# A nanobody against a bacterial DUF2147 domain

This site posed the problem of gripping a surface with few large side chains. On the target, a bacterial DUF2147 domain-containing protein, strands carrying methionine, valine, leucine and isoleucine lay beside loops rich in glycine, serine and charged residues. A binder had to cover nonpolar patches while accommodating exposed backbone and the charges around it.

Target sequence: MFLLLSPVAEARDRVVDCAILSLPGKAVQFKGKCNFMPEAGGSFSLADADGKPKLYGDIGVVSVTLTGKDTAEVSGLVIDSGGGHSSRWGTARRAADDRACWDGEDFRICAW

Starting nanobody: QVQLVESGGGLVQAGGSLRLSCAASGLTFRNYLDGWFRQAPGKEREFVAAITSNGFKMYADSVKGRFTISRDNSKNTQYLQMNSLKPEDTAVYYCAAFAWDESDSGDLTTYWGQGTQVTVSS

Here is the predicted structure of the unmutated complex.
């Protein structure tokens, strides 16, 4: 039996299409390009693709930290004159209708 | 305890270069981001540059293309290479670390250095 080894995606940053939506109405809060920063265990962070200190509003980095196969904690890093601060968004689950997306109580984050 | 120590500040003519260093002790290297801020007299402290744990670099528009942040993990030291310096770059420069403390709280804490003066003469 000949086994073909598929190329393994490197755990490297890449520019992706990304979106942040408010729920339940799915109003777009941000849509554009993000630097996707993969982390251990399938966790990841998103930042402005060109390295600006703000991705949207005062949030510089959004982090999705897996707590299970389809569950995560989501937080933002706010960068301002006082330094870096956490903005806790809460628990999220992988969206059933789009596996590139994570749904919290009042937000959806996607990274395609 | 976390301690950050800046060095490399000084007086330089416009168009010159300086390299700032920030040596860290007491930090774990997990899940933190290094940065530089500056404060000129009479102004708010402002963001200059940051580097993430995986090497992604962020810059204020006013310094992009002139300043470069980097890290040497073997020395627990971050650097800010400042080229093509202008008088408006004159400020006290602070290194910062945004780190999750080692308690179970998971809170992000900003640690600051004491600052190093950079003066750019015209």
């Amino acid at each position: 039996m000949f086994l073909l080894l598929s190329p393994v995606a490197e755990a490297r940053d890449r520019v992706v299409d990304c979106a942040i939506l408010s729920l339940p109405g799915k109003a777009v809060q941000f849509k554009g390009k993000c630097n996707f920063m993969p982390e251990a265990g399938g966790s990841f962070s998103l930042a402005d693709a060109d390295g600006k200190p703000k991705l949207y509003g005062d949030i510089g980095v959004v982090s999705v930290t897996l707590t299970g196969k389809d569950t995560a904690e989501v937080s933002g890093l706010v960068i301002d004159s006082g330094g870096g601060h956490s903005s806790r968004w809460g628990t999220a689950r992988r969206a059933a209708d789009d596996r590139a997306c994570w749904d919290g109580e009042d937000f959806r984050i996607c990274a395609w | 305890q976390v301690q950050l120590v800046e060095s490399g500040g000084g007086l330089v003519q416009a168009g010159g270069s300086l390299r700032l260093s920030c040596a860290a002790s007491g930090l774990t290297f997990r899940n933190y981001l290094d940065g530089w801020f500056r404060q000129a007299p009479g102004k708010e402290r402002e963001f200059v540059a940051a580097i993430t744990s995986n090497g992604f670099k962020m810059y204020a528009d006013s310094v992009k293309g002139r300043f470069t942040i980097s890290r040497d993990n073997s020395k627990n030291t971050q650097y800010l290479q400042m080229n093509s310096l202008k008088p408006e770059d004159t400020a006290v420069y602070y290194c910062a670390a945004f780190a999750w403390d080692e308690s179970d709280s998971g809170d992000l804490t900003t640690y600051w250095g004491q600052g190093t003066q950079v003066t750019v003469s015209s």

Numbering runs sequentially along each chain and follows no antibody scheme. Every structure and outcome here came from a prediction model's picture of the interface, and none was measured in a lab. Each design carried one binder substitution and was compared with the reference, the best design up to that point.

At the start, CDR2 lay against the target's Met37 and its loop around Gly51, while CDR3 ran along target residues 83 to 88. Framework aromatics also took part, with Phe47 on the target's Pro53 and Ile79, and Phe37 and Trp112 on its Gly83.

## Around the target's Gly51 and Leu77

Met58Thr changed a CDR2 residue that rested on the target's Gly51. By the model, this design was far less likely to bind, and the starting sequence remained the reference. No reliable pose emerged, so threonine's contacts could not be read. A short, polar side chain branched next to the backbone may have been unable to fill the space that methionine occupied.

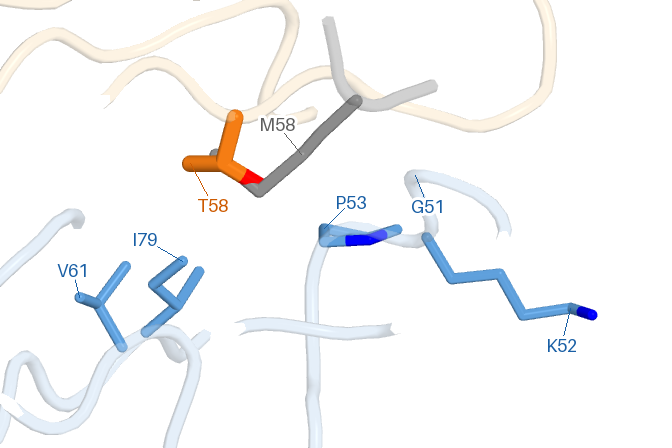
Met58Thr near target Gly51, Pro53 and Ile79, with the old side chain in gray, the new one in orange and target residues in blue. Here and below, any dashes link polar atoms that lie close in one sampled model; the discussion ignores those that don't recur across predictions.

In CDR3, Leu108Val shortened a side chain that lay against the target's Gly84 and His85, at a position whose backbone hydrogen-bonded to target Ser86. The modelled interface improved, and this design became the reference. Val108 packed against target Leu77 instead, and framework Glu44 gained contact with target Ser81. The compact valine probably found a better hydrophobic partner in Leu77 than leucine had in glycine and histidine.

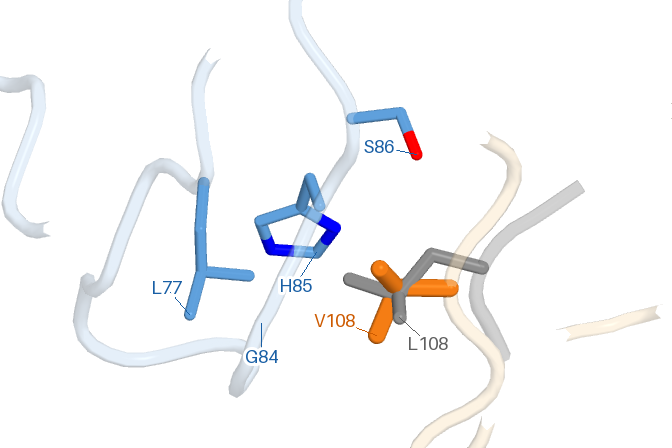
Leu108Val with target Leu77, Gly84, His85 and Ser86.

Met58Tyr put an aromatic ring in place of the methionine, which in this reference touched both Gly51 and Pro53 of the target. The design ranked far worse and was dropped. Again the model could not place the binder with confidence. Tyrosine may have been too broad and rigid for the space beside this loop, suggesting that shape mattered as well as reach.

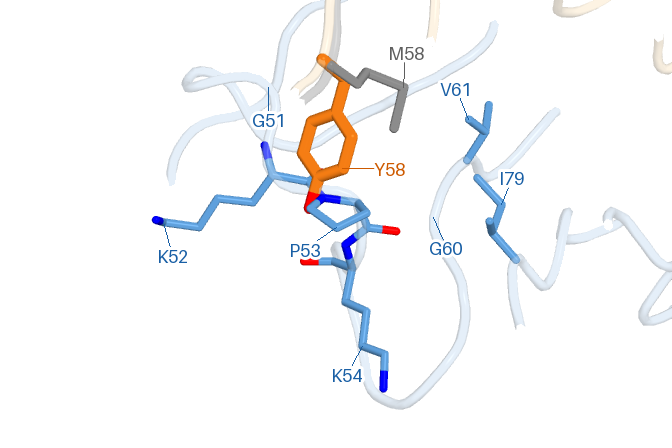
Met58Tyr laid onto the earlier design's pose, near target Gly51, Pro53, Val61 and Ile79.

## CDR2 and the target's Met37

Phe56Leu replaced a CDR2 ring that spread across the target's Asn35, Met37, Ala47 and Gly51. Predicted binding was much worse, so Phe56 stayed. Leucine kept Asn35 and Met37 but no longer reached Ala47 or Gly51. Binder Asn54 also lost its hydrogen bond to target Asp13, although Val108 gained packing against target Ser86. The flat ring seemed to bridge the target's strands and loop in a way that the smaller leucine could not.

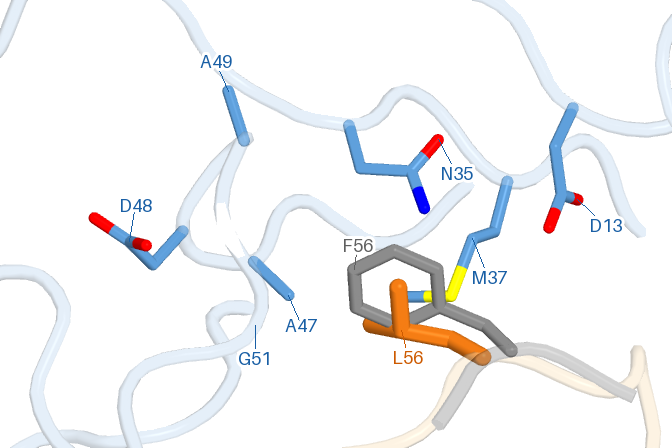
Phe56Leu with target Asn35, Met37, Ala47 and Gly51.

Nearby, Thr52Phe enlarged a CDR2 residue that only grazed the target's Met37. This design was predicted to bind better and took over as the reference, with Val108 retained. Phe52 settled against target Met37 and Val61, while the contact between binder Glu44 and target Ser81 disappeared. The ring probably buried nonpolar surface that threonine had been too short to cover.

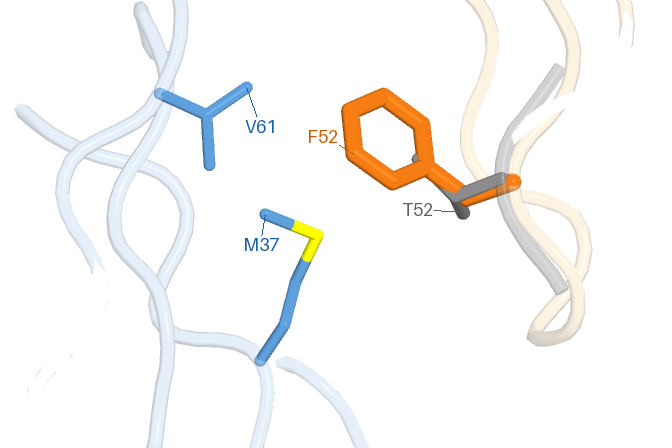
Thr52Phe with target Met37 and Val61.

## Side chains along CDR3 and CDR2

Asp107Glu lengthened a CDR3 acid that formed a salt bridge with the target's Arg88. The ranking hardly moved, and the reference was kept. Glu107 made a backbone hydrogen bond to target Ser86, while binder Asp104 took over the salt bridge. That exchange of partners may have made up for the loss at position 107.

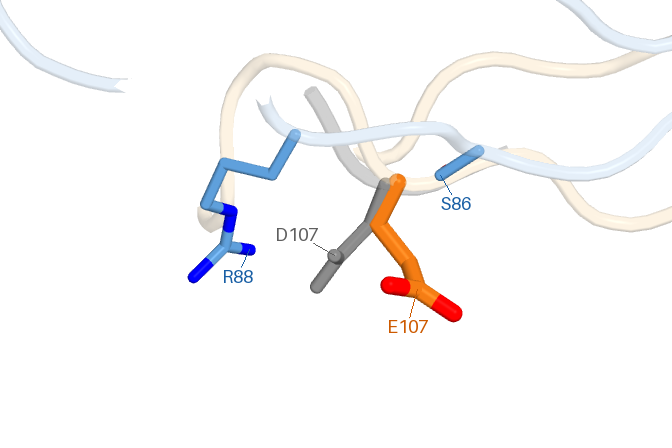
Asp107Glu with target Ser86 and Arg88.

Lys57Ala removed a long, charged side chain from a CDR2 position that just brushed the target's Gly51. The model found the design about as likely to bind as the reference, which stood. Alanine made the same marginal contact, and binder Glu44 both packed against and hydrogen-bonded to target Ser81. The lysine side chain apparently contributed little.

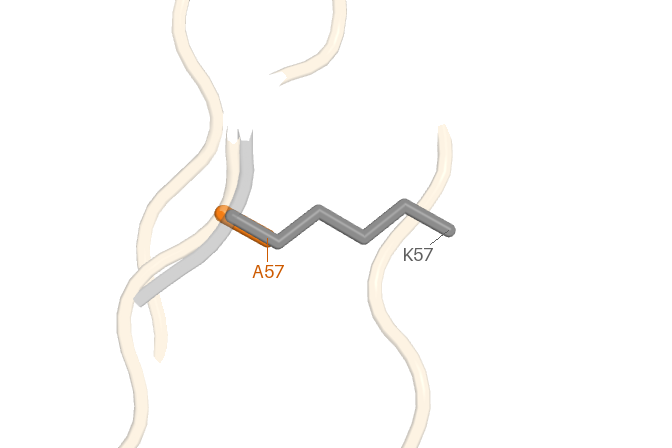
Lys57Ala, with no target residue near enough to be drawn.

Met58Leu offered a branched hydrocarbon in place of the methionine lying on target Gly51 and Pro53. The modelled interface was about as good as before, and Met58 was retained. Leucine held the Gly51 contact without reaching Pro53. Taken with threonine and tyrosine, this suggested that the position needed a nonpolar, nonaromatic side chain of roughly methionine's size.

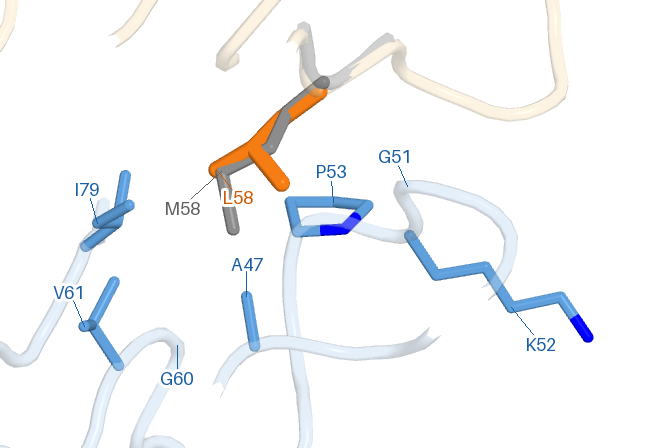
Met58Leu near target Gly51, Pro53, Val61 and Ile79.

Phe52Ala cut the ring covering target Met37 and Val61 back to a methyl group. The modelled interface deteriorated sharply, leaving the reference in place. Alanine made no lasting contact with the target, and binder Phe98 lost its packing on target Leu77. Uncovering the hydrophobic patch probably cost the most, and the change at Phe98 hinted that the effect spread into CDR3.

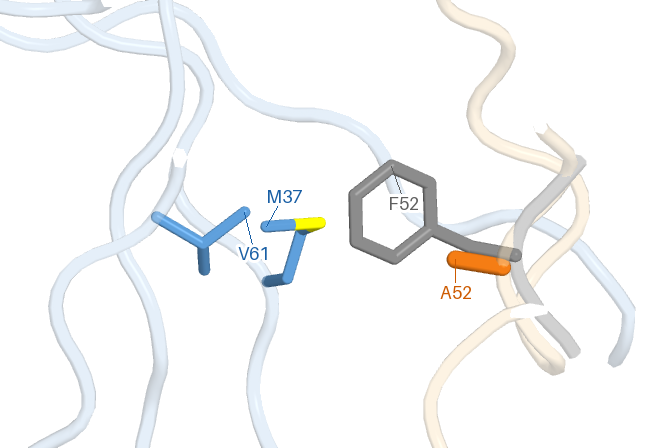
Phe52Ala with target Met37 and Val61.

## The acidic middle of CDR3

Glu102Asp shortened an acid that had no persistent contact with the target. Predicted binding was essentially unchanged, and the substitution was not carried forward. Aspartate likewise stayed clear of the target, as might be expected for a conservative exchange outside the interface.

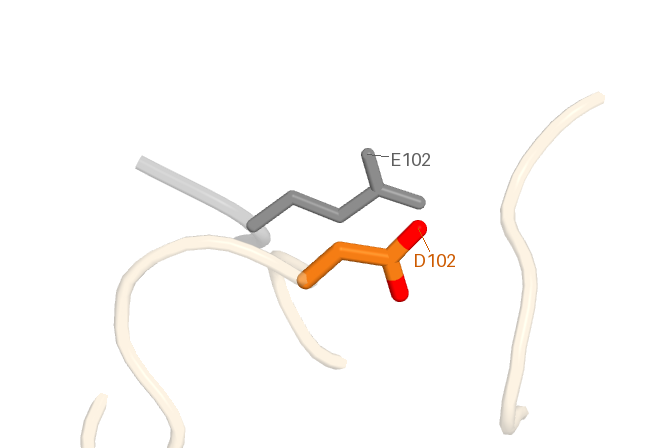
Glu102Asp, shown without target residues because none was close enough.

Asp104Ile made a hydrophobic residue of another acid that lacked a steady partner in the reference. The design ranked about level with the reference and did not replace it. Yet Ile104 packed against the target's Ser63, Ser75, Gly76 and Leu77 and made a backbone hydrogen bond to its Ser86. Binder Ser103 met target Thr65, and binder Ser105 formed a backbone hydrogen bond with target Ser75, but Phe98 lost its contact with target Leu77. The loop seemed to have traded one arrangement for another, so a wider footprint brought no net gain.

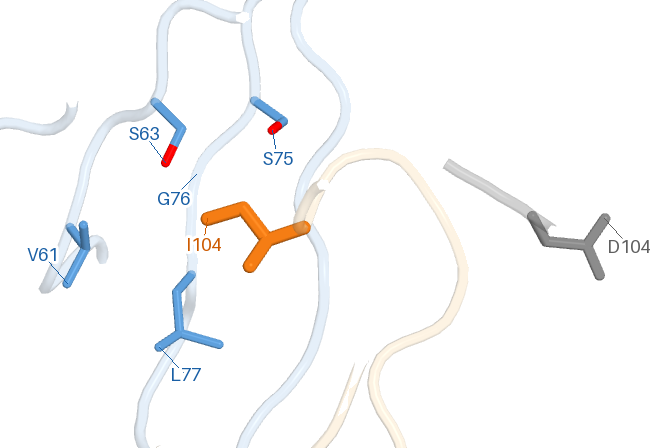
Asp104Ile with the old binder laid onto the new pose, near target Ser63, Ser75, Gly76 and Leu77.

## Around the target's Asp13, Gly84 and Ala47

Asn54Ser shortened the CDR2 residue that hydrogen-bonded to the target's Asp13. By the model, binding was neither more nor less likely, so Asn54 stayed. Serine made a hydrogen bond to the same aspartate, its hydroxyl apparently serving as well as the amide.

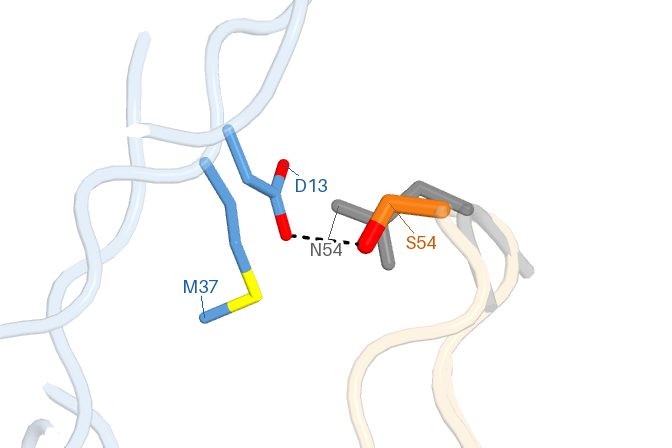
Asn54Ser with target Asp13 and Met37.

Phe98Tyr added a hydroxyl to a CDR3 ring that sat against the target's Leu77, Ile79, Gly83 and Gly84. The design was predicted to bind worse and was set aside. Of those contacts, tyrosine kept only Gly84. The hydroxyl may have been hard to fit against the nonpolar Leu77 and Ile79, displacing the ring.

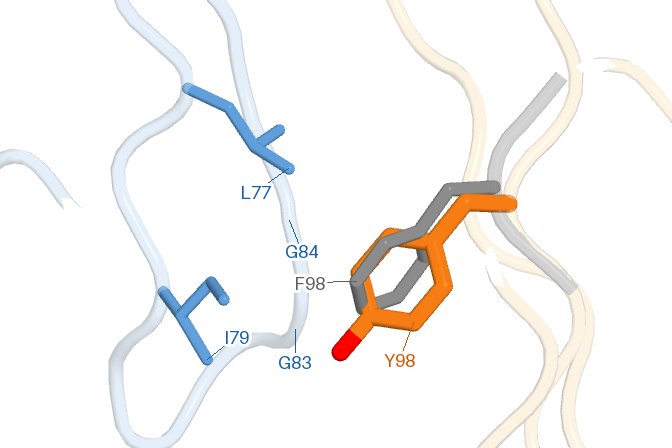
Phe98Tyr with target Leu77, Ile79, Gly83 and Gly84.

Asn54Val exchanged the amide bonded to target Asp13 for a side chain unable to form hydrogen bonds. This made no real difference to the ranking, and the reference held. Valine packed against target Asp13 and Met37. Either that packing compensated or the hydrogen bond had been worth little.

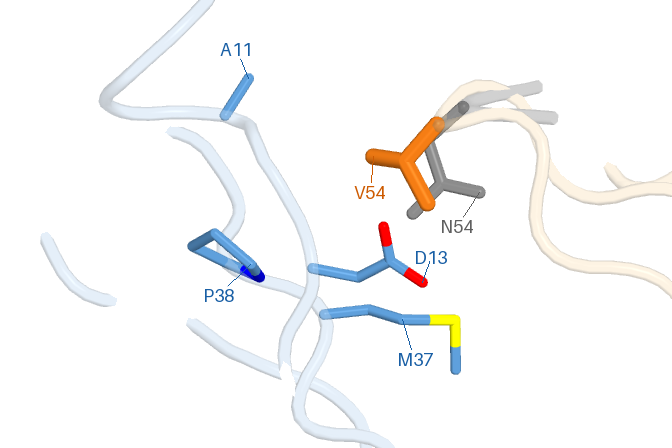
Asn54Val with target Ala11, Asp13, Met37 and Pro38.

Phe98Ile placed a smaller aliphatic group where the ring met target Leu77, Ile79, Gly83 and Gly84. The design was predicted to bind about as well as the reference, which kept Phe98. Like tyrosine, isoleucine touched only Gly84, so lost contacts alone could not explain why the two fared differently. Tyrosine's polarity or extra length was a more plausible cause of its penalty.

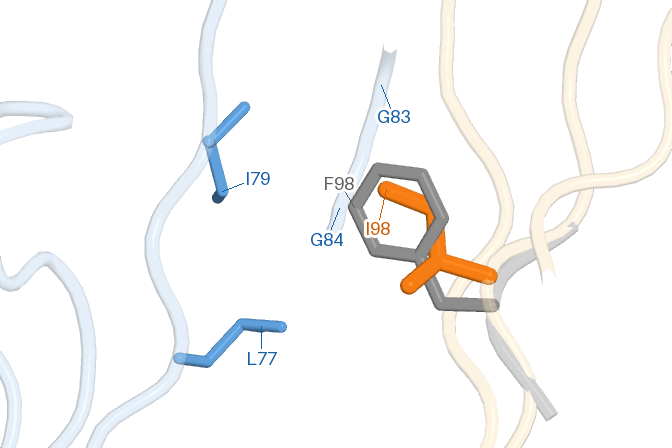
Phe98Ile with target Leu77, Ile79, Gly83 and Gly84.

Phe56Leu was then tried with Phe52 present, again replacing the ring that spanned target Asn35, Met37, Ala47 and Gly51. The design ranked far below the reference and was not kept. As before, leucine touched only Asn35 and Met37, and binder Asn54 lost its hydrogen bond to target Asp13. Asn54 now packed on target Met37, and framework Glu44 and Arg45 engaged target Ser81, but these gains did not make up the difference. The neighboring Phe52 apparently could not stand in for a ring at position 56.

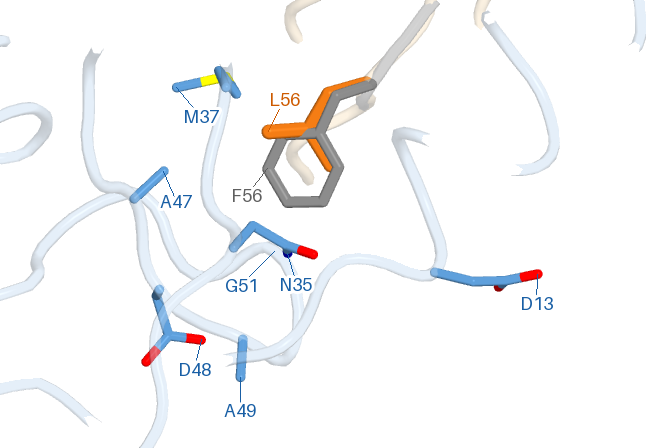
Phe56Leu with target Asp13, Asn35, Met37, Ala47 and Gly51.

## What the target favored

The best design combined Leu108Val and Thr52Phe. It ranked far better than the starting nanobody, and its interface was predicted with confidence.

Final nanobody: QVQLVESGGGLVQAGGSLRLSCAASGLTFRNYLDGWFRQAPGKEREFVAAIFSNGFKMYADSVKGRFTISRDNSKNTQYLQMNSLKPEDTAVYYCAAFAWDESDSGDVTTYWGQGTQVTVSS

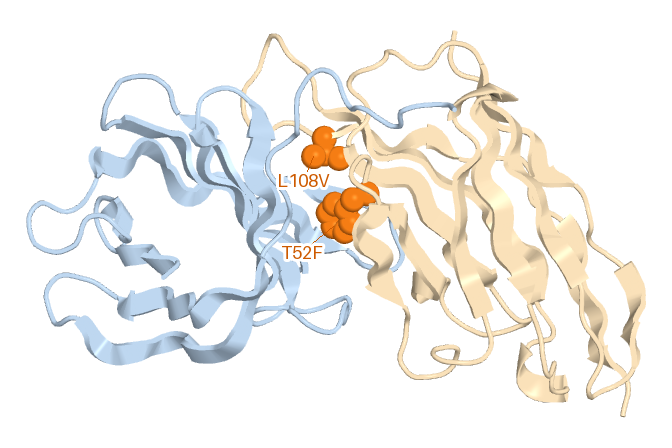
The whole final complex, with the target in pale blue, the binder in pale orange and the side chains that differ from the start as orange spheres.

The predictions favored a nonpolar CDR2 face, with Phe52 covering target Met37 and Val61, Phe56 reaching across to target Ala47 and Gly51, and methionine or leucine at binder position 58. In CDR3 they favored a compact valine at 108 against target Leu77, and a nonpolar phenylalanine or isoleucine at 98.

Backbone hydrogen bonds supported this packing, linking binder Tyr59 to target Gly51 and CDR3 to target Gly84, Ser86 and Arg88. Framework Phe37, Phe47 and Trp112 lay over target Pro53, Ile79, Gly82 and Gly83, although their importance went untested. Binder positions 54, 57, 102, 104 and 107 tolerated the substitutions tried but gained nothing from them.

The changes to avoid, by these predictions, were shrinking the binder's rings at 52 or 56, putting threonine or tyrosine at 58, and adding a hydroxyl to the ring at 98.